The target was the CRISPR type III-B/RAMP module-associated protein Cmr5 from Kyrpidia.

Target sequence: MQTRQQQWARDVYEKIDRVEKRSREEQKDYGRICVSFPALLHASGLCQAVAFCQAKGSAPGREHFIQFLNDLADTVGVDHSWTVAREADLVQYMRLTQRVMQAATWYKRYAEAILKVQPGED

Starting nanobody, numbered sequentially rather than by an antibody scheme: QVQLVESGGGLAKPGGSLRLSCVATGTSISAFKAGWYRQAPGKDRELVAEINEEGSTFYADSVKGRFTISRDDAKNAVYLQMSDLKSEDTAVYYCNIRGVPPSVNDDPFGFYWGQGTRVTVSS

Backbone model:
């Protein structure tokens, strides 16, 4: 039986492995979000971090922001709308934020190791 | 200590063939996904081909139909047969093996790289 961290590590690995099959430009675009998102989450909180990525991903050519949010939602088990980040009560919001930070840390680790993307390469 | 040693690189003419080999020591590769990457001067390293532990393969579009990856778990080796070589194939080629999480090796990711073997394709 696997722990939650082991299940998330495997899930994130599979998502990053699929990204490695795309063009190098696509890998860098997706990977930059992976490496920067934990800091954004820590500095701004979950609701603002998600809204930032949704706003960025609304522009043509920036679909990788939405792709990342969808993948992260799948890993932590929330709907792709992220409505829960706006509507959860304080206790649920804080618990969700902790879970999202743990999952996002796996995305950062695998983006650095597999996609070879460094922090600050925006 | 896990070590990967690449060989088989060298000088080739356009249209020619080379066979790269990668022999692992310090672990059995049977549980690993293996791949070949290449890096041309001034460019990022790119995935060329991979073969998972079950034998399923992936090839970059630039090499489909010309390159073939294979593995021989009994010899602890991974191979890249390169045919119809082009000048664009000139690069240092690296072998990689990669454990699938959760890894059981010393590295929690189980990522190991060779030193590289140089391939030059020129008239």
């Amino acid at each position: 039986m696997q722990t939650r961290q082991q299940q998330w590590a495997r899930d994130v690995y599979e998502k990053i492995d699929r990204v490695e099959k795309r063009s190098r430009e696509e890998q860098k675009d997706y990977g930059r979000i992976c490496v920067s998102f934990p800091a954004l989450l820590h500095a701004s909180g979950l609701c603002q971090a998600v809204a930032f990525c949704q706003a960025k991903g609304s522009a043509p050519g920036r679909e990788h922001f939405i792709q990342f949010l969808n993948d992260l939602a799948d890993t932590v088990g929330v709907d792709h709308s992220w409505t829960v980040a706006r509507e959860a009560d304080l206790v649920q919001y804080m618990r969700l934020t902790q879970r999202v930070m743990q999952a996002a840390t796996w995305y950062k680790r695998y983006a650095e190791a597999i996609l070879k993307v460094q922090p600050g390469e925006d | 200590q896990v070590q990967l040693v690449e060989s088989g690189g060298g000088l080739a003419k356009p249209g020619g063939s080379l066979r790269l080999s990668c022999v692992a020591t310090g672990t059995s590769i049977s549980a690993f996904k293996a791949g070949w990457y290449r890096q041309a001067p001034g460019k990022d390293r790119e995935l060329v081909a991979e073969i998972n532990e079950e034998g399923s393969t992936f090839y970059a579009d630039s090499v489909k139909g010309r390159f073939t990856i294979s593995r021989d778990d009994a010899k602890n080796a991974v191979y890249l047969q390169m045919s119809d070589l082009k000048s664009e194939d000139t690069a240092v080629y690296y072998c990689n093996i990669r454990g699938v999480p959760p890894s059981v090796n010393d590295d929690p990711f189980g990522f190991y790289w060779g030193q590289g073997t140089r391939v030059t394709v020129s008239s």

All structures and changes in binding described here were predicted, not measured.

In round 1, the R98H+F111Y form of the binder was predicted to grip the target far less tightly. Both positions lay in CDR3. R98 had rested against target Y13 and formed a salt bridge with target E20, while F111 had covered the nonpolar target residues A113 and I114. The variant could not be placed reliably on the target. Histidine, shorter than arginine and mostly uncharged, may have failed to sustain the salt bridge. The starting design remained the baseline.

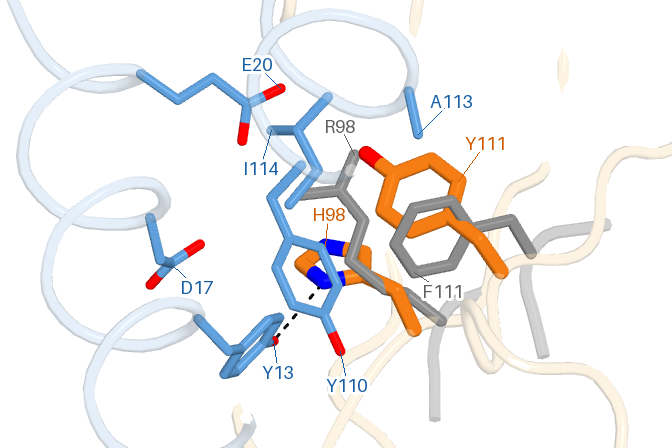
R98H+F111Y near target Y13, E20, A113 and I114, with old side chains in gray, new ones in orange and target residues in blue. In every panel, a dashed line is a polar contact in that particular model; the discussion ignores those that don't recur across predictions.

Round 2 tested K33E+R98V, which was predicted to impair binding severely. K33 in CDR1 had formed a salt bridge with target D17, so the edits removed the positive partners of both D17 and E20, one helical turn apart. No dependable binding geometry emerged, and glutamate would be expected to repel D17.

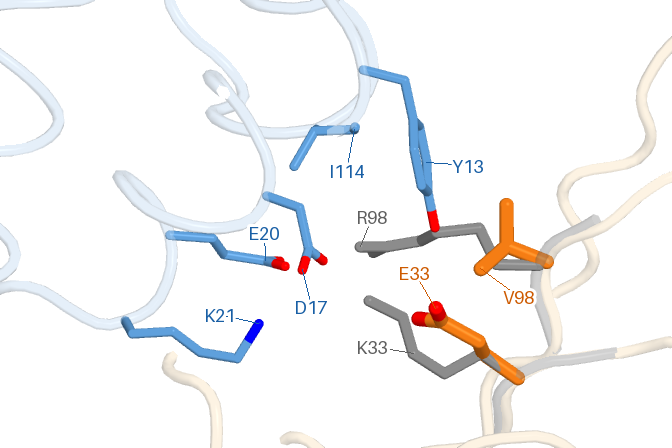
K33E+R98V laid onto the baseline pose, near target Y13, D17, E20 and K21.

For the F58I+F109W variant of round 3, the computed verdict was strongly detrimental. F58 in CDR2 had lain against target K21, and F109 in CDR3 against target R109 and Y110. With the variant's placement uncertain, the contacts could not show whether the lost ring at 58 or the larger one at 109 was responsible.

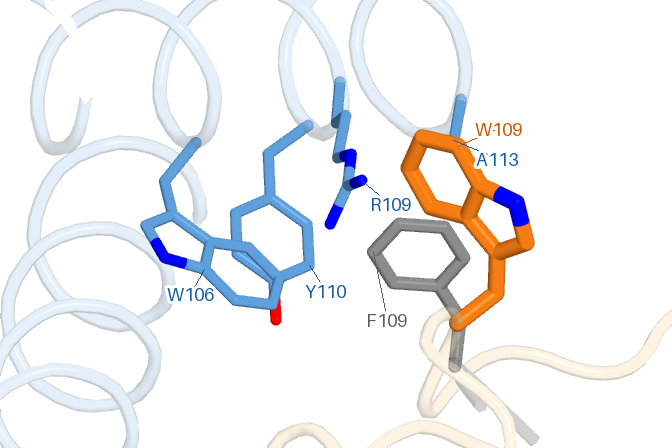
F109W beside target W106, R109, Y110 and A113.

With E50H+P102F made in round 4, binding was expected to be poorer. E50 in CDR2 had formed a salt bridge with target K21, despite lying near the acidic target residues D17 and E20; H50 only grazed E20. In CDR3, P102 had scarcely reached target Q6, whereas F102 settled against target Q6, A9 and W106. Binder P108 also gained contact with target W106 and a backbone hydrogen bond to target Y110. Losing the salt bridge may have outweighed these gains.

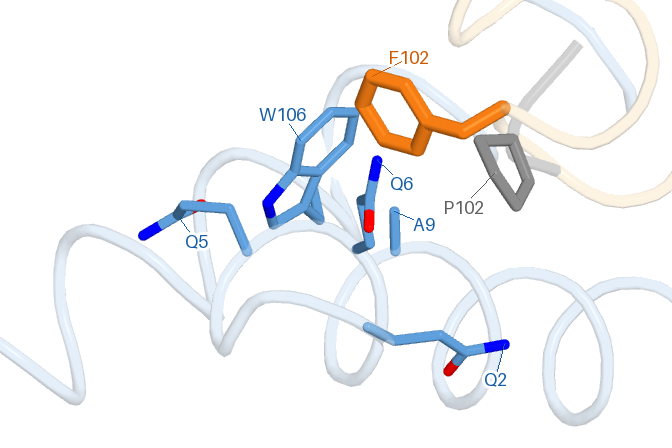
P102F beside target Q6, A9 and W106.

The G99D+F111G form in round 5 was predicted to hold the target about as tightly as the baseline and was not retained. In CDR3, G99 had brushed target Y13, and F111 had covered target A113 and I114. Neither replacement kept a steady contact, although binder R98 gained a hydrogen bond to Y13. The ring at 111 therefore appeared dispensable, making R98H the likelier cause of the loss in round 1.

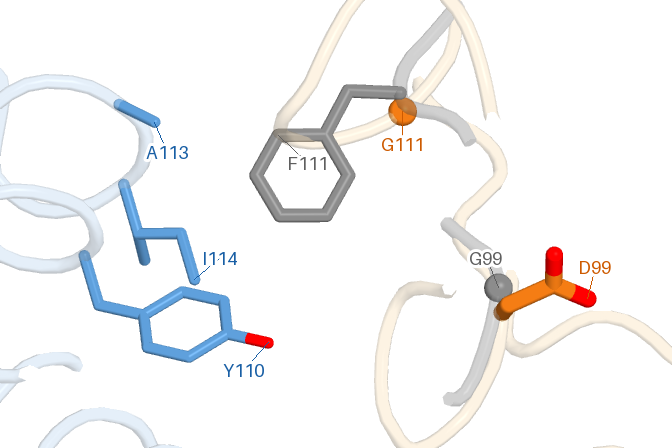
G99D+F111G with target Y110, A113 and I114.

In round 6, K33G+E50W greatly weakened the modelled binding. The edits removed the binder's salt-bridge partners for target D17 and K21, and no reliable complex was obtained. Glycine has no side chain to offer and tryptophan is bulky and neutral, so the pair plausibly matched this charged helix poorly.

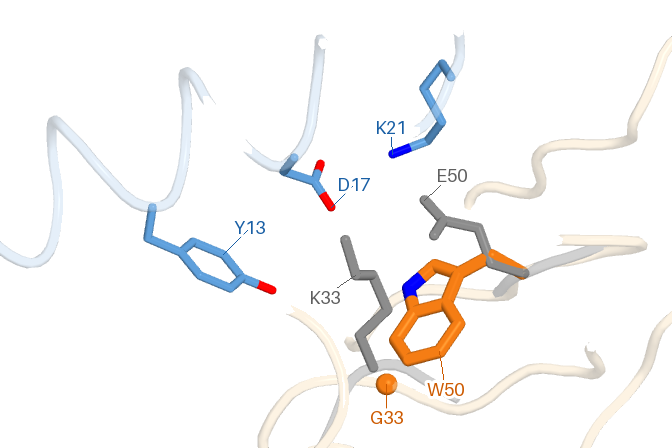
K33G+E50W laid onto the baseline pose, near target Y13, D17 and K21.

Round 7 assessed F58G+F109I, and the predicted effect was highly detrimental. The binder lost the rings that had rested on target K21 and on target R109 and Y110, and its position became uncertain. Reduced packing was a possible cause, but as in round 3, the two sites could not be judged separately.

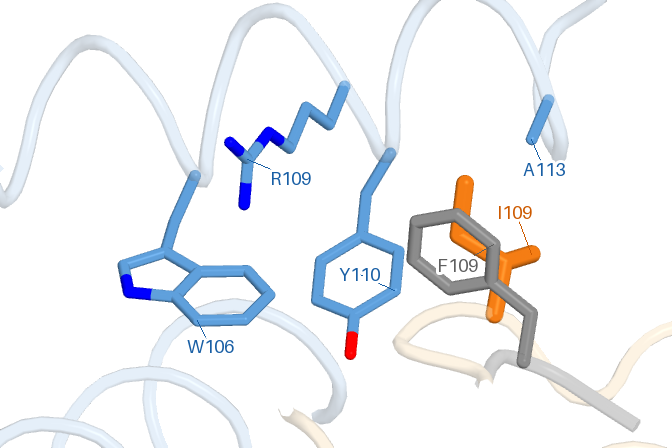
F109I beside target W106, R109, Y110 and A113.

When P101G+F109E was introduced in round 8, binding was expected to be much poorer. P101 in CDR3 had nestled among target A9, Y13 and Y110, with F109 also leaning on Y110. Neither G101 nor E109 maintained contact. This largely nonpolar patch seemed ill suited to a flexible glycine and a charged glutamate, even with the positive target R109 nearby.

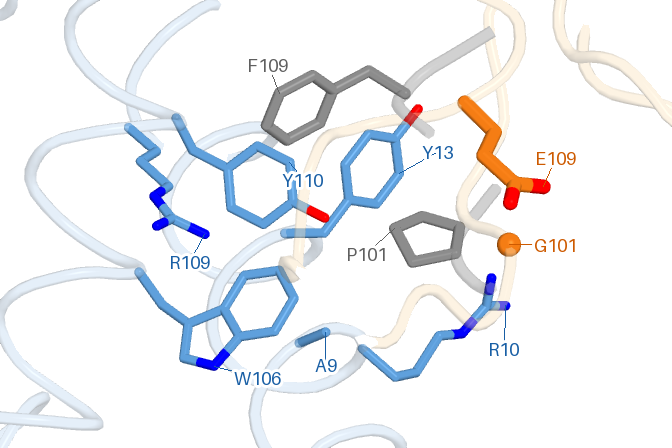
P101G+F109E with target A9, Y13, R109 and Y110.

In round 9, the V100P+F111D form was predicted to grip more tightly and became the baseline. P100 in CDR3 lay against target R10 and Y13, as valine had, while D111 made only glancing contact with target A113. Binder F109 gained contacts with target Y13 and I114, taking over part of the surface that F111 had vacated. Proline may have stiffened the loop in a favorable shape, although neither edit was tested alone.

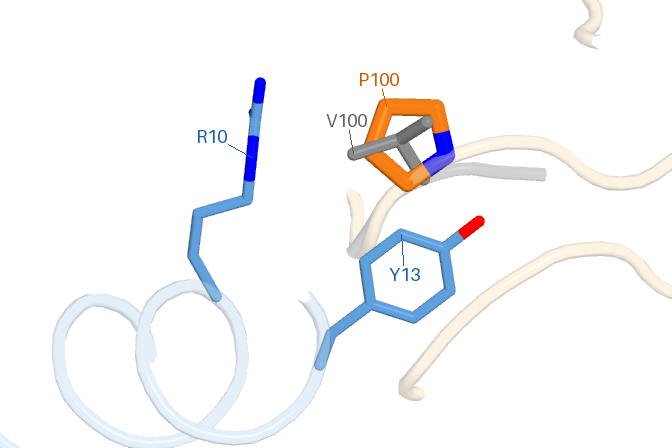
V100P beside target R10 and Y13.

K33H+P102Y, in round 10, was predicted to impair binding substantially relative to the new baseline. P102 had no stable contact to lose, whereas K33 had been paired with target D17. The variant had no trustworthy placement. Loss of positive charge at 33 was consistent with rounds 2 and 6, but harm from the tyrosine could not be excluded.

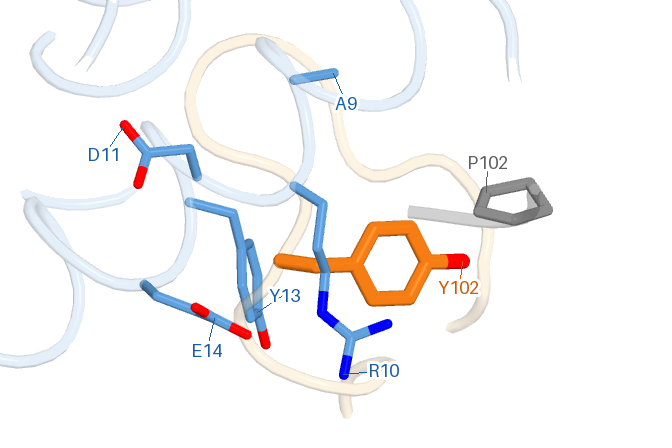
P102Y laid onto the baseline pose, near target A9, R10, D11, Y13 and E14.

The computed verdict on D106P+F109R in round 11 was strongly detrimental. In CDR3, D106 had only skimmed the target, and P106 pressed against target W106, R109 and Y110. However, arginine at binder position 109 kept none of the phenylalanine's contacts with target Y13, Y110, A113 and I114. Binder Y37, P100 and P101 also lost packing against target E20, Y13 and R10, respectively. As in round 8, a charge at 109 appeared incompatible with this hydrophobic site.

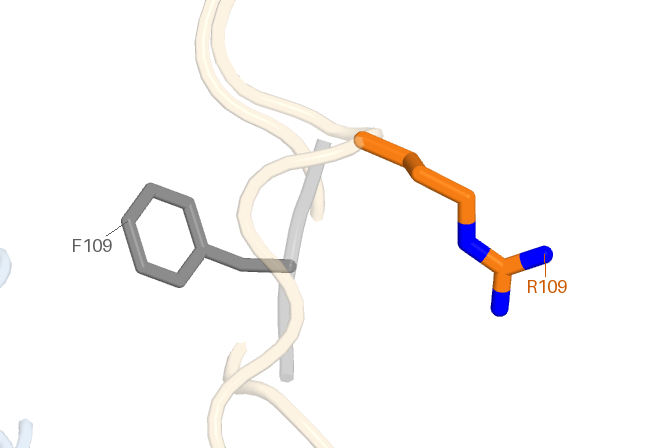
F109R with the old binder laid onto the new pose and no target residue close enough to draw.

With F58V+D111E in round 12, binding was expected to be far poorer. F58 had rested on target K21, whereas D111 had hardly touched target A113. The new contacts could not be modelled with confidence. Because D111E was a conservative edit at a marginal contact, suspicion fell on F58V: a broad ring may cover the hydrocarbon stem of lysine better than a smaller side chain.

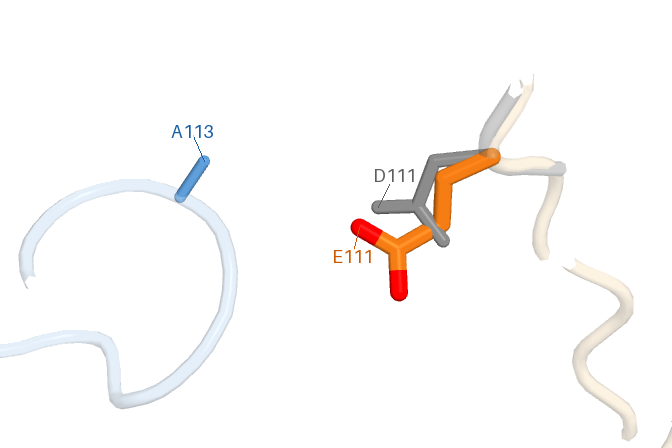
D111E laid onto the baseline pose, near target A113.

The S103M+P108R form in round 13 was predicted to bind about as tightly as the baseline, which was kept. Within CDR3, M103 lost the backbone hydrogen bond that S103 had made to target Q6, and R108 exchanged proline's packing against target W106 for a faint contact with target Y110. Neither original interaction seemed essential.

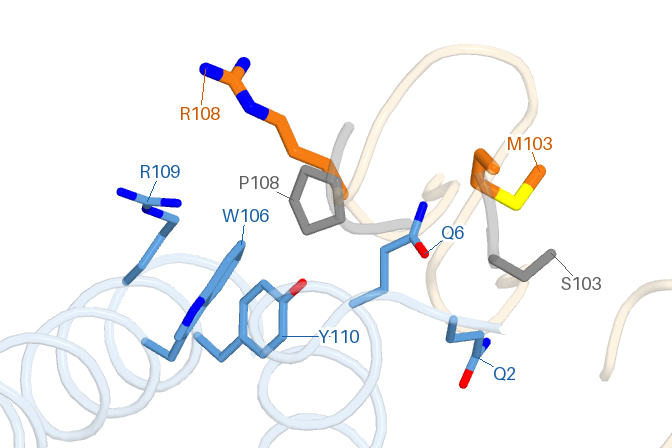
S103M+P108R with target Q6, W106 and Y110.

Round 14 introduced P102F+F109L, which was predicted to improve binding, and both edits entered the baseline. Where P102 had lacked a steady contact, F102 lay against target Q6, A9 and W106, as in round 4, but this time binder E50 was intact. L109 retained contact with target Y13, Y110 and I114, though not A113, and binder P100 lost its packing against Y13. The gain plausibly came from extending the interface while keeping 109 hydrophobic, but could not be assigned to either edit alone.

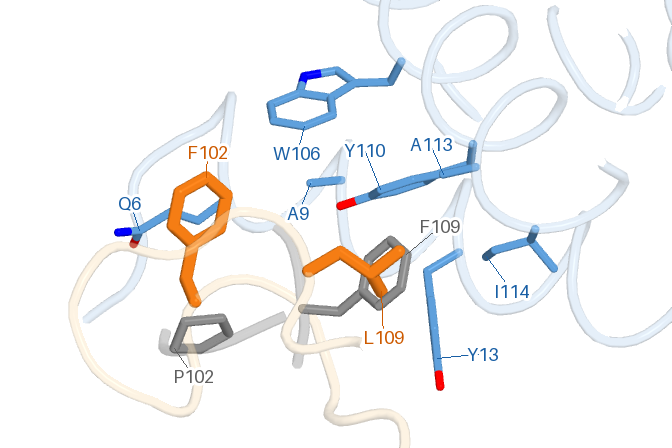
P102F+F109L with target Q6, A9, Y13, W106, Y110 and I114.

For V104G+D107V in round 15, the predicted effect was essentially inconsequential, and the baseline stood. Neither CDR3 position made lasting contact with the target before or after the edits, which may explain their tolerance.

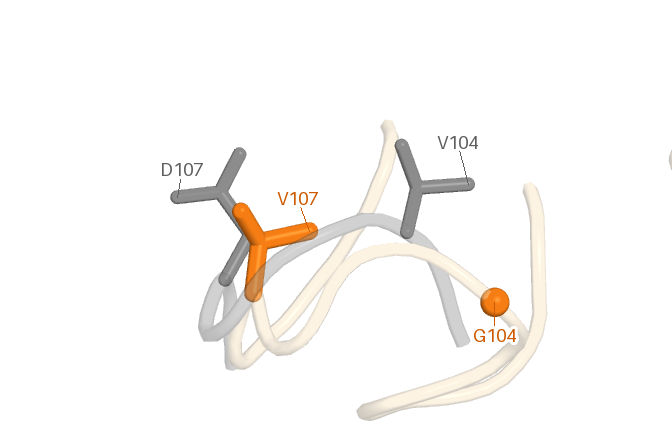
V104G+D107V, with no target residue close enough to draw.

The best design was that of round 14, which carried V100P+P102F+F109L+F111D. It was predicted to bind better than the starting nanobody, with moderate confidence in the modelled interface.

Final sequence: QVQLVESGGGLAKPGGSLRLSCVATGTSISAFKAGWYRQAPGKDRELVAEINEEGSTFYADSVKGRFTISRDDAKNAVYLQMSDLKSEDTAVYYCNIRGPPFSVNDDPLGDYWGQGTRVTVSS

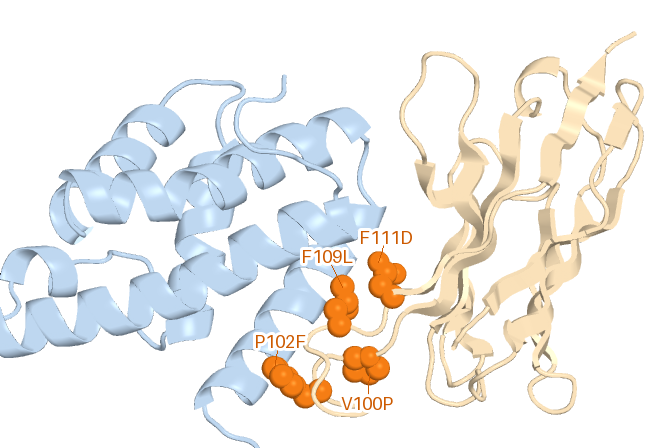
The whole final complex, with the target in pale blue, the binder in pale orange and side chains that differ from the start as orange spheres.

Overall, the predictions favored a binder that matched two kinds of target surface, although paired edits left each position's role an inference. The charged surface called for complementary side chains: binder K33 and R98 opposite target D17 and E20, binder E50 opposite target K21, and framework D44 opposite target R24 and K28. Binder F58 and framework L47 lay against K21, and framework Y37 formed a hydrogen bond with E20. The framework positions were never varied.

The more hydrophobic surface favored nonpolar CDR3 side chains: P101 against target A9, R10, Y13 and Y110; F102 against target Q6, A9 and W106; and leucine or phenylalanine at 109 against target Y13, Y110 and I114. Proline suited binder position 100, position 111 needed no ring, and positions 99, 103, 104, 107 and 108 tolerated the edits tried. The predictions argued against removing the binder's charges at 33, 50 or 98, shrinking F58 or P101, and placing a charge of either sign at 109.